# Substitutions in a minibinder against a Tenacibaculum DUF1579 protein

The target is a DUF1579 domain-containing protein from Tenacibaculum.

Target sequence: MKLKLSLILCFLITAFSLQAQTEKEALSKLSFMIGNWKGTSFSFSEKGTKSTEVTEDVDYKMNGSLVILDVKSPWIELHTIISYSVKDQCYYYHPFSKKGLRDKYKSNFEDNVFRVYFSKERRLTFTLTKEGYFHEFGENLKDGKWKKYFEDILKPIQK

Starting binder sequence: EPVFPKPGELRAMSDEELKETAKELLIVLSGGDESYAEGFDPDNFDFFEFLDDYFDFWDEYYNQ

Predicted structure:
């Protein structure tokens, strides 16, 4: 009787603890993004495809409680912070530009893919290629289908 | 003077921010006439068409 109740209580406590996730634990799942990356950024349009060289530096800050992304090319210079909200049970993507602070955007990590939702019609995806290259692309809904508007494929570099 | 983002920075903007940028562009291209933004239709905004037009504008802006 006492032993059975104790085992049930232990199981319930363990099961509840396994569903809890700290900011550091959630952000540790984004380790595939960490590094110094260089390669090509493609922009897609009705007029054709443009490309330019791009670098992206991704690092942990605040003892793993934040991920920082710094992207730089002739087309872009952004500083982005990724955080995790325990209250909201989701990641947030915080881009900073010359027009000041932007809104934070809800994000998730599922099936080894990190996605950012700017709206119902526009999203960003981060993953690795099979070769282990940094892979980022943006999509916008057009005529009911997701269509890419840019794609970055970056190889690791030594610093 | 208005500060225009680099064309790639549009990629990380909300739809609301993109539409505001489009309105600002209309004003600048008119020589500062804010009434040109009144003709902007937010319900007829095509992201891909805007991105193409913005790259063309930005190339011209920087080539001067």
């Amino acid at each position: 009787m006492k032993l059975k109740l104790s085992l049930i209580l232990c199981f319930l406590i363990t099961a509840f603890s396994l569903q809890a996730q700290t900011e550091k634990e959630a952000l540790s799942k984004l380790s595939f993004m960490i590094g110094n990356w260089k390669g090509t950024s493609f922009s897609f349009s009705e007029k054709g495809t443009k490309s330019t060289e791009v670098t992206e530096d991704v690092d942990y800050k605040m003892n793993g409680s934040l991920v920082i992304l710094d992207v730089k090319s002739p087309w872009i210079e952004l500083h982005t912070i990724i955080s995790y909200s325990v209250k909201d049970q989701c990641y947030y993507y915080h881009p900073f530009s010359k027009k000041g602070l932007r809104d934070k955007y809800k994000s998730n990590f599922e099936d080894n893919v990190f996605r950012v939702y700017f709206s119902k019609e526009r999203r960003l995806t981060f993953t690795l290629t099979k070769e282990g290259y940094f892979h980022e692309f943006g999509e916008n809904l057009k005529d009911g289908k997701w269509k890419k508007y840019f794609e970055d494929i970056l190889k690791p570099i030594q610093k | 003077e208005p500060v225009f983002p680099k064309p790639g920075e549009l990629r990380a903007m909300s739809d609301e921010e993109l539409k505001e940028t489009a309105k600002e562009l209309l004003i600048v291209l008119s020589g500062g006439d804010e009434s040109y933004a009144e003709g902007f239709d937010p319900d007829n905004f095509d992201f891909f068409e805007f991105l193409d037009d913005y790259f063309d504008f930005w190339d011209e802006y920087y080539n001067q």

All structures and binding effects described here are computed, not measured.

## The N-terminal segment and helix 4

The starting design is the first template, the best design so far on which each mutant is built. In p.Ser14Phe + p.Phe48Tyr, the binder gives up a loop serine whose backbone hydrogen-bonds to target Tyr105, and a helix 4 ring lying against target Asn140, Lys142 and Lys147 through Tyr149.

The prediction is a far worse binder. No reliable pose emerges, so neither substitution can be singled out.

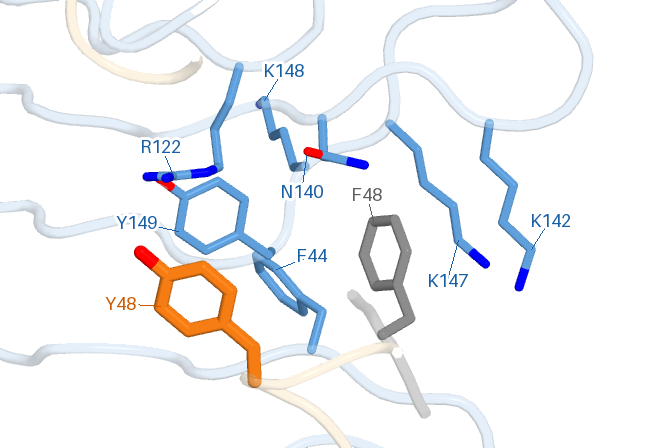
p.Phe48Tyr overlaid on the template pose near target Asn140, Lys142 and Tyr149, with the old side chain gray, the new orange and target residues blue. Dashes in these pictures mark polar contacts in a single prediction; only those that persist from model to model count as bonds in the text.

The mutant p.Lys6Ile + p.Arg11Met alters a loop lysine resting on target Trp75 and Ile76, and a helix 1 arginine that hydrogen-bonds to target Ser41 and touches Tyr149 and Phe150.

With this pair, predicted binding comes out weaker than the template's. Both new residues keep their packing, but the Ser41 bond disappears and binder Glu9 shifts from target Ile76 and Glu77 toward Arg102. Either substitution could be responsible.

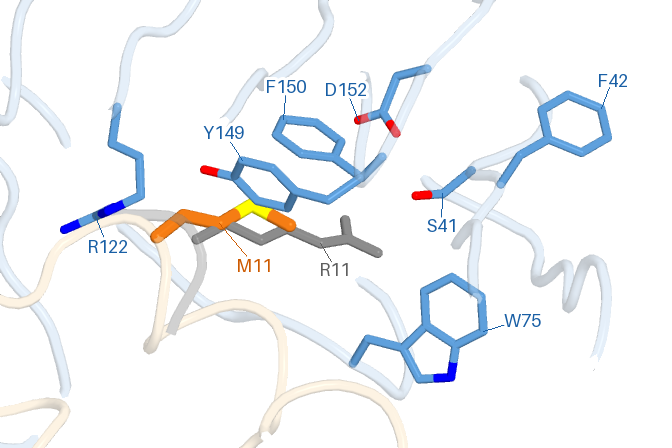
p.Arg11Met near target Ser41, Arg122, Tyr149 and Phe150.

In p.Lys6Asn + p.Leu51Ala, the lysine on target Trp75 and Ile76 changes along with a helix 4 leucine that contacts target Tyr149.

This mutant's computed affinity sinks below the template's. Its pose is uncertain, though shortening both side chains plausibly removes nonpolar cover from the target's aromatic rings.

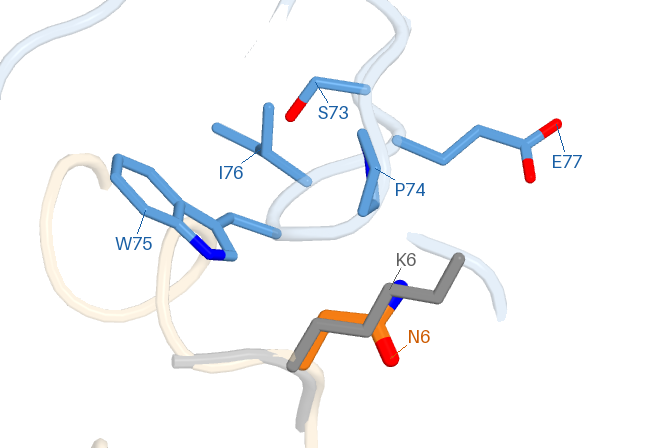
p.Lys6Asn beside target Trp75 and Ile76.

The single substitution p.Lys6Leu isolates the position touching target Trp75 and Ile76.

In the modelled complex, it is an affinity-neutral change. Leucine keeps both contacts, suggesting that lysine contributes its hydrocarbon stem more than its charge.

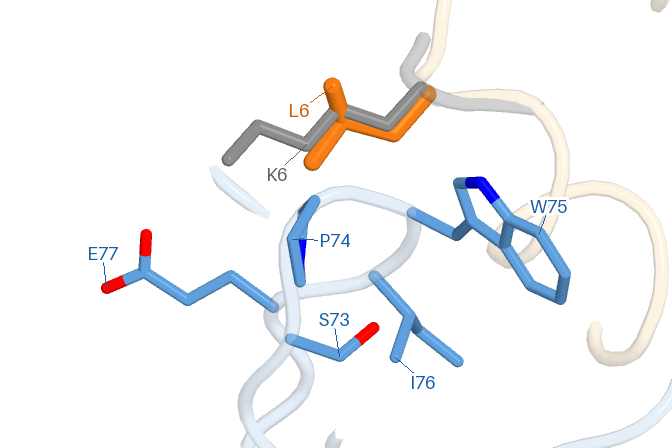
p.Lys6Leu beside target Pro74, Trp75 and Ile76.

Next, p.Leu18Asp + p.Leu51Tyr replaces a helix 2 leucine that only grazes target Arg122, and the leucine on target Tyr149.

Relative to the template, predicted affinity decreases. No dependable pose is available. A charge at binder position 18 might disturb the binder's own fold, but the tyrosine's effect cannot be separated.

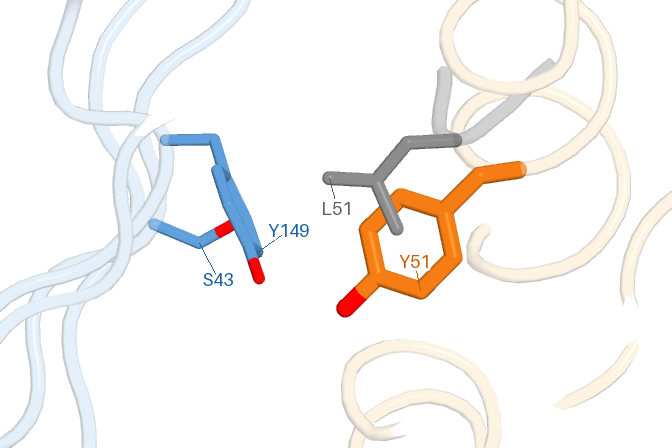
p.Leu51Tyr near target Ser43 and Tyr149.

The pair p.Arg11Gln + p.Leu51Phe changes two neighbors of target Tyr149, including the arginine bonded to target Ser41.

The mutation is predicted to spare affinity. Glutamine retains the packing on target Tyr149 and Phe150 and the backbone bond to Arg122, while phenylalanine still covers Tyr149. The Ser41 bond is lost, so it may be dispensable, or the larger ring may compensate.

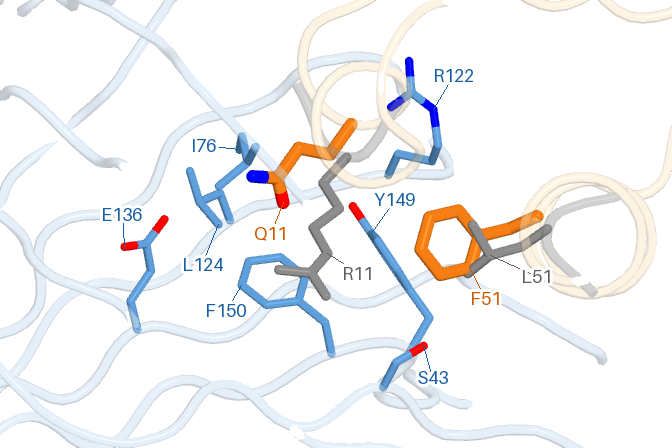
p.Arg11Gln + p.Leu51Phe around target Arg122, Tyr149 and Phe150.

## Helices 1 and 2 and their connecting loop

In p.Ser14Trp + p.Leu18Glu, the serine whose backbone bonds to target Tyr105 becomes bulky, and the leucine at the edge of target Arg122 becomes acidic.

This is expected to be a much worse binder, and it cannot be placed reliably. Both mutants with a large ring at position 14 fare badly, perhaps through crowding, although each carries a second substitution.

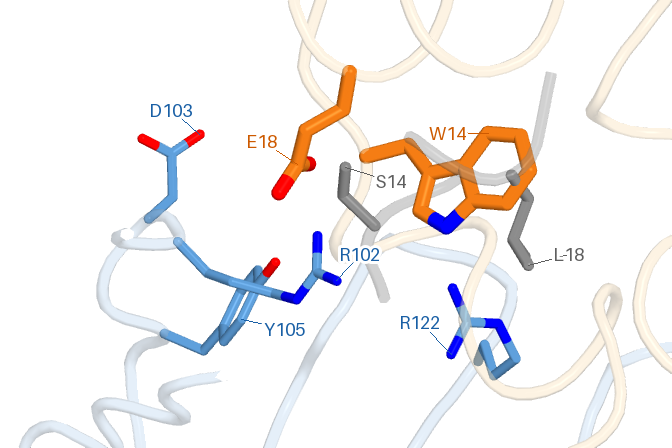
p.Ser14Trp + p.Leu18Glu overlaid on the template pose near target Arg102, Tyr105 and Arg122.

The substitution p.Ala12Val enlarges a helix 1 residue that touches target Pro95.

With valine, computed binding comes out stronger than the template's. The branched side chain reaches target Leu78 and Phe118 as well as Pro95, and the backbone bonds to target Tyr105. Nearby, binder Glu9 trades its contacts with target Ile76 and Glu77 for a salt bridge to Arg102. The likely benefit is better filling of a hydrophobic pocket. This mutant becomes the template.

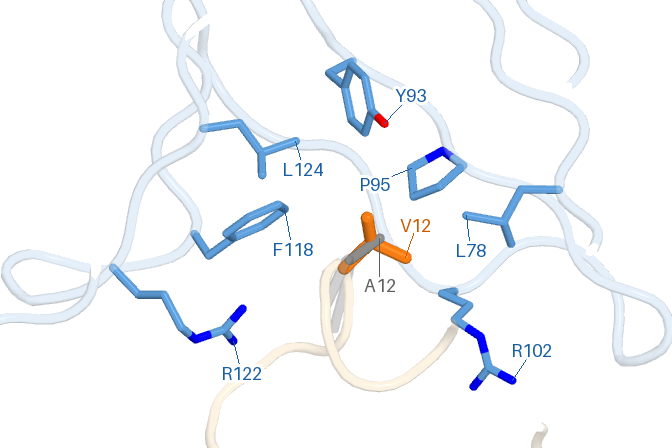
p.Ala12Val among target Leu78, Pro95 and Phe118.

## The aromatic face of helix 4

The mutant p.Glu49Lys + p.Phe55Trp reverses a charge that has no steady target partner and enlarges a ring lying against target Ser43, Lys50 and Trp75.

Its predicted affinity rises above the template's. Tryptophan keeps the same partners, and binder Arg11 gains a hydrogen bond to target Ser43, although some contacts lapse, including the salt bridge from binder Asp46 to target Lys142. The broader ring may cover this patch better, but the charge reversal could also contribute. Both substitutions join Val12 in the template.

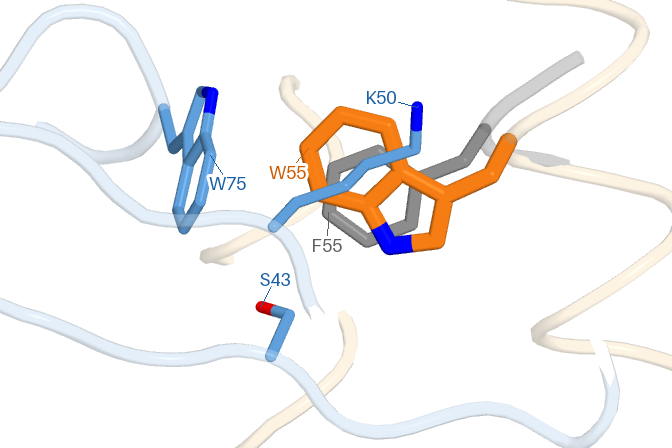
p.Phe55Trp against target Ser43, Lys50 and Trp75.

In p.Pro5Glu + p.Phe47Trp, the binder changes a loop proline touching target Lys99 and a ring contacting target Arg122, Asn140 and Tyr149.

For the modelled complex, this is an affinity-reducing change. Glutamate forms salt bridges with target Lys99 and Arg102, and tryptophan keeps the old ring's partners, but binder Arg11 loses its bonds to target Ser41 and Ser43, and binder Val3 its backbone bond to target Lys99. The new ion pairs apparently fail to repay the disturbance.

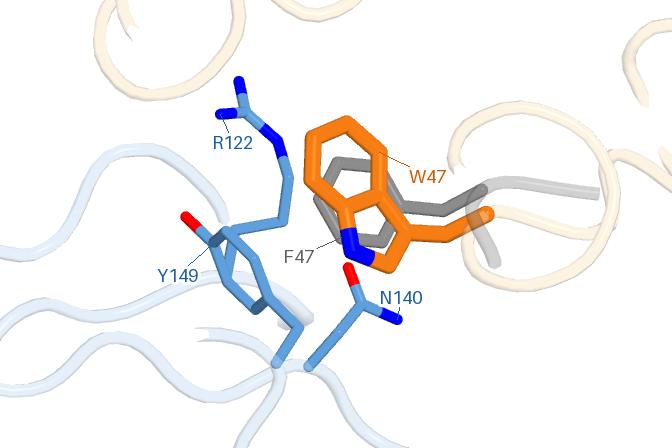
p.Phe47Trp against target Arg122, Asn140 and Tyr149.

## The loop beside target Trp75

The substitution p.Lys6Leu returns in the current template, where the lysine touches only target Trp75.

Predicted affinity is maintained, and the template keeps its lysine. Leucine adds contact with target Ile76, apparently too little to matter.

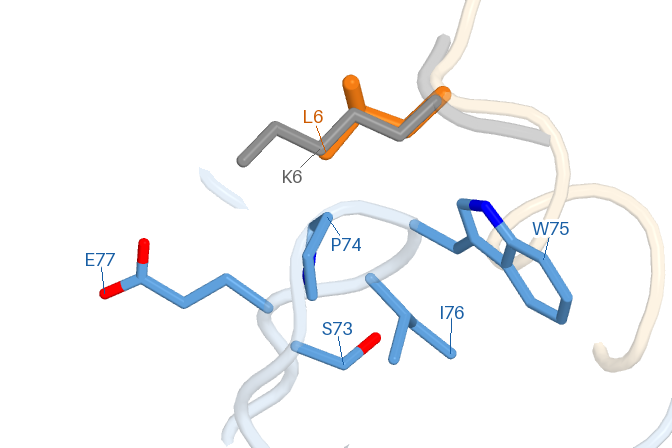
p.Lys6Leu beside target Trp75, Ile76 and Glu77.

The pair p.Lys6Arg + p.Leu18Pro keeps a positive charge beside target Trp75 and replaces the leucine that brushes target Arg122.

The mutation severely compromises predicted affinity and leaves no trustworthy pose. Proline lacks an amide hydrogen and may distort helix 2. All the Leu18 replacements fit a structural role for that leucine, though none isolates it.

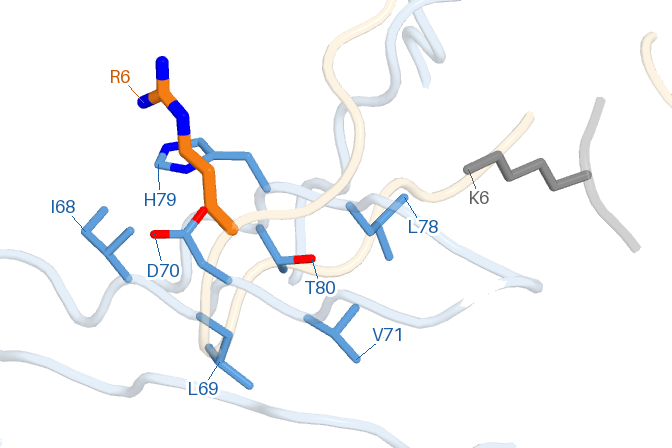
p.Lys6Arg overlaid on the template pose, with target Asp70, Val71 and Leu78.

In p.Lys6Pro + p.Val12Ala, the lysine on target Trp75 changes, and the valine among target Leu78, Pro95 and Phe118 reverts to alanine.

The result is a predicted worse binder. Proline still touches Trp75, while alanine keeps Leu78 and Pro95 but loses Phe118. The backbone bond to target Tyr105, absent in this template, reappears without rescuing the mutant. This supports pocket filling as valine's advantage, although proline may carry its own cost.

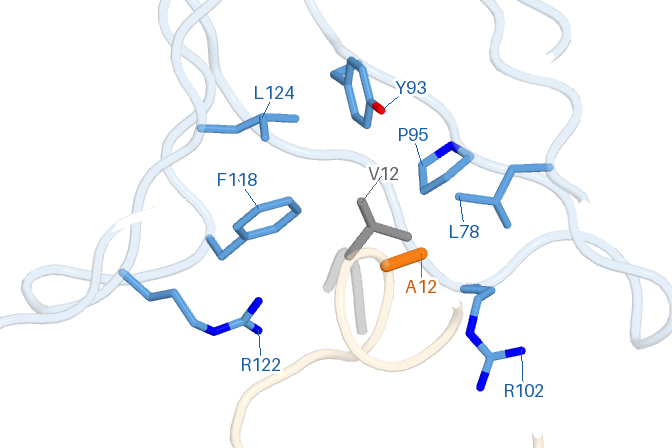
p.Val12Ala among target Leu78, Pro95 and Phe118.

## The acidic end of helix 4

The substitution p.Asp56Glu lengthens a side chain that forms a salt bridge with target Lys47.

With glutamate, computed binding comes out about equal, and the template stands. The bridge persists, presumably because the flexible lysine accommodates either length.

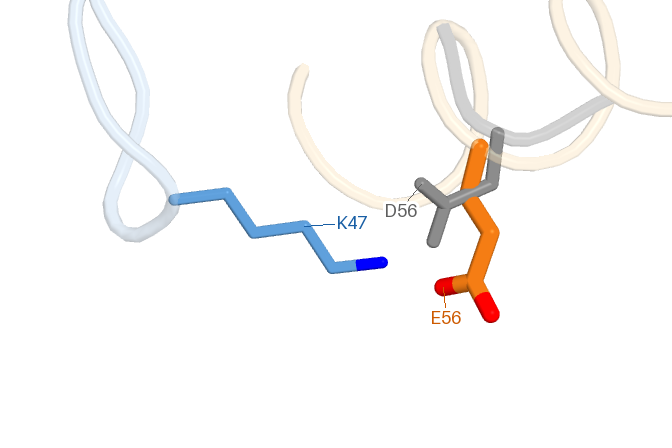
p.Asp56Glu opposite target Lys47.

One turn along, p.Asp59Glu makes the same exchange at a salt bridge with target Lys50.

This mutant's predicted affinity stays level with the template's, and it is not carried forward. Again the bridge survives, suggesting that exact reach matters little here.

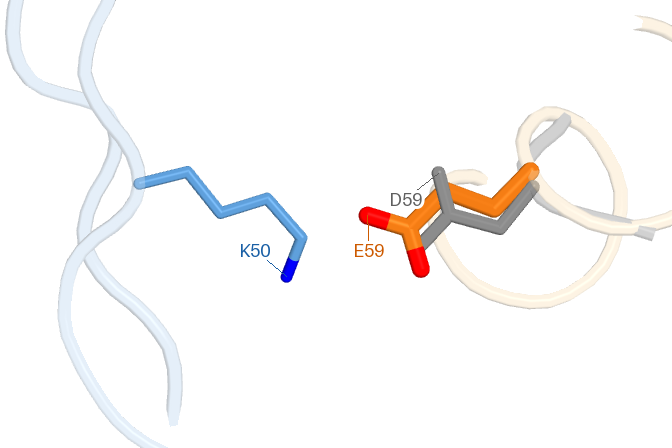
p.Asp59Glu opposite target Lys50.

## The loops flanking helix 1

The mutant p.Pro5Ser + p.Met13Gln replaces the proline on target Lys99 and a methionine whose backbone bonds to target Arg122.

In the computed complex, this is a strongly affinity-reducing change. Without a credible pose, contacts cannot explain it. Both Pro5 mutants fare worse, so loop rigidity may matter, but so may methionine's hydrophobic bulk.

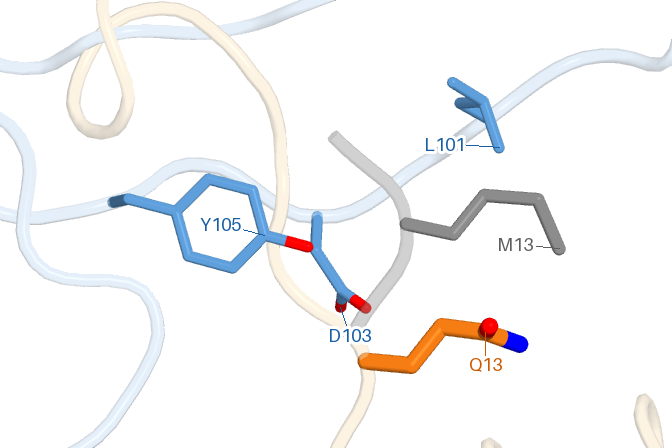
p.Met13Gln overlaid on the template pose near target Leu101, Asp103 and Tyr105.

## The whole interface

The best design carries p.Ala12Val + p.Glu49Lys + p.Phe55Trp and is predicted to bind far better than the starting design.

Final binder sequence: EPVFPKPGELRVMSDEELKETAKELLIVLSGGDESYAEGFDPDNFDFFKFLDDYWDFWDEYYNQ

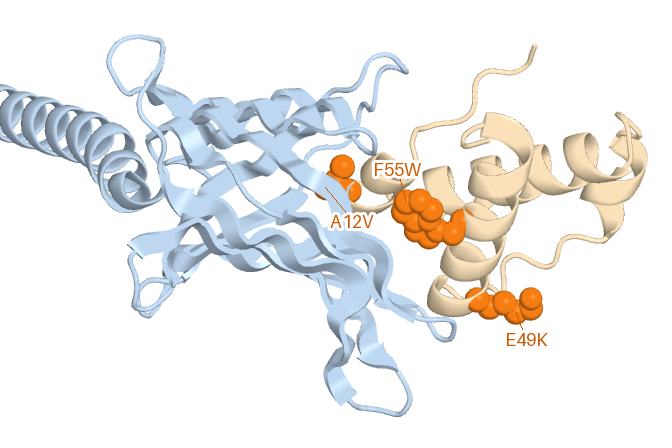
The final complex, with the target pale blue, the binder pale orange and the substituted side chains as orange spheres.

The predictions favor a branched hydrophobic residue at binder position 12, filling the pocket of target Leu78, Pro95 and Phe118. Valine here is the only gain traced to a single substitution. Beside it, binder position 11 suits a long polar side chain lying on target Tyr149 and Phe150, while the backbones of binder Gly8, Met13 and Ser14 bond to target Trp75, Arg122 and Tyr105.

On helix 4, the favored binder keeps Phe47, Phe48 and a sizable nonpolar residue at position 51 around target Tyr149, with Trp55, tested only alongside Lys49, against target Trp75. Either acidic residue serves at binder positions 56 and 59, opposite target Lys47 and Lys50, and loop position 6 accepts lysine or leucine.

The predictions disfavor binders with large rings at position 14, acids or proline at 18, or replacements of Pro5, although each of these warnings rests on paired substitutions.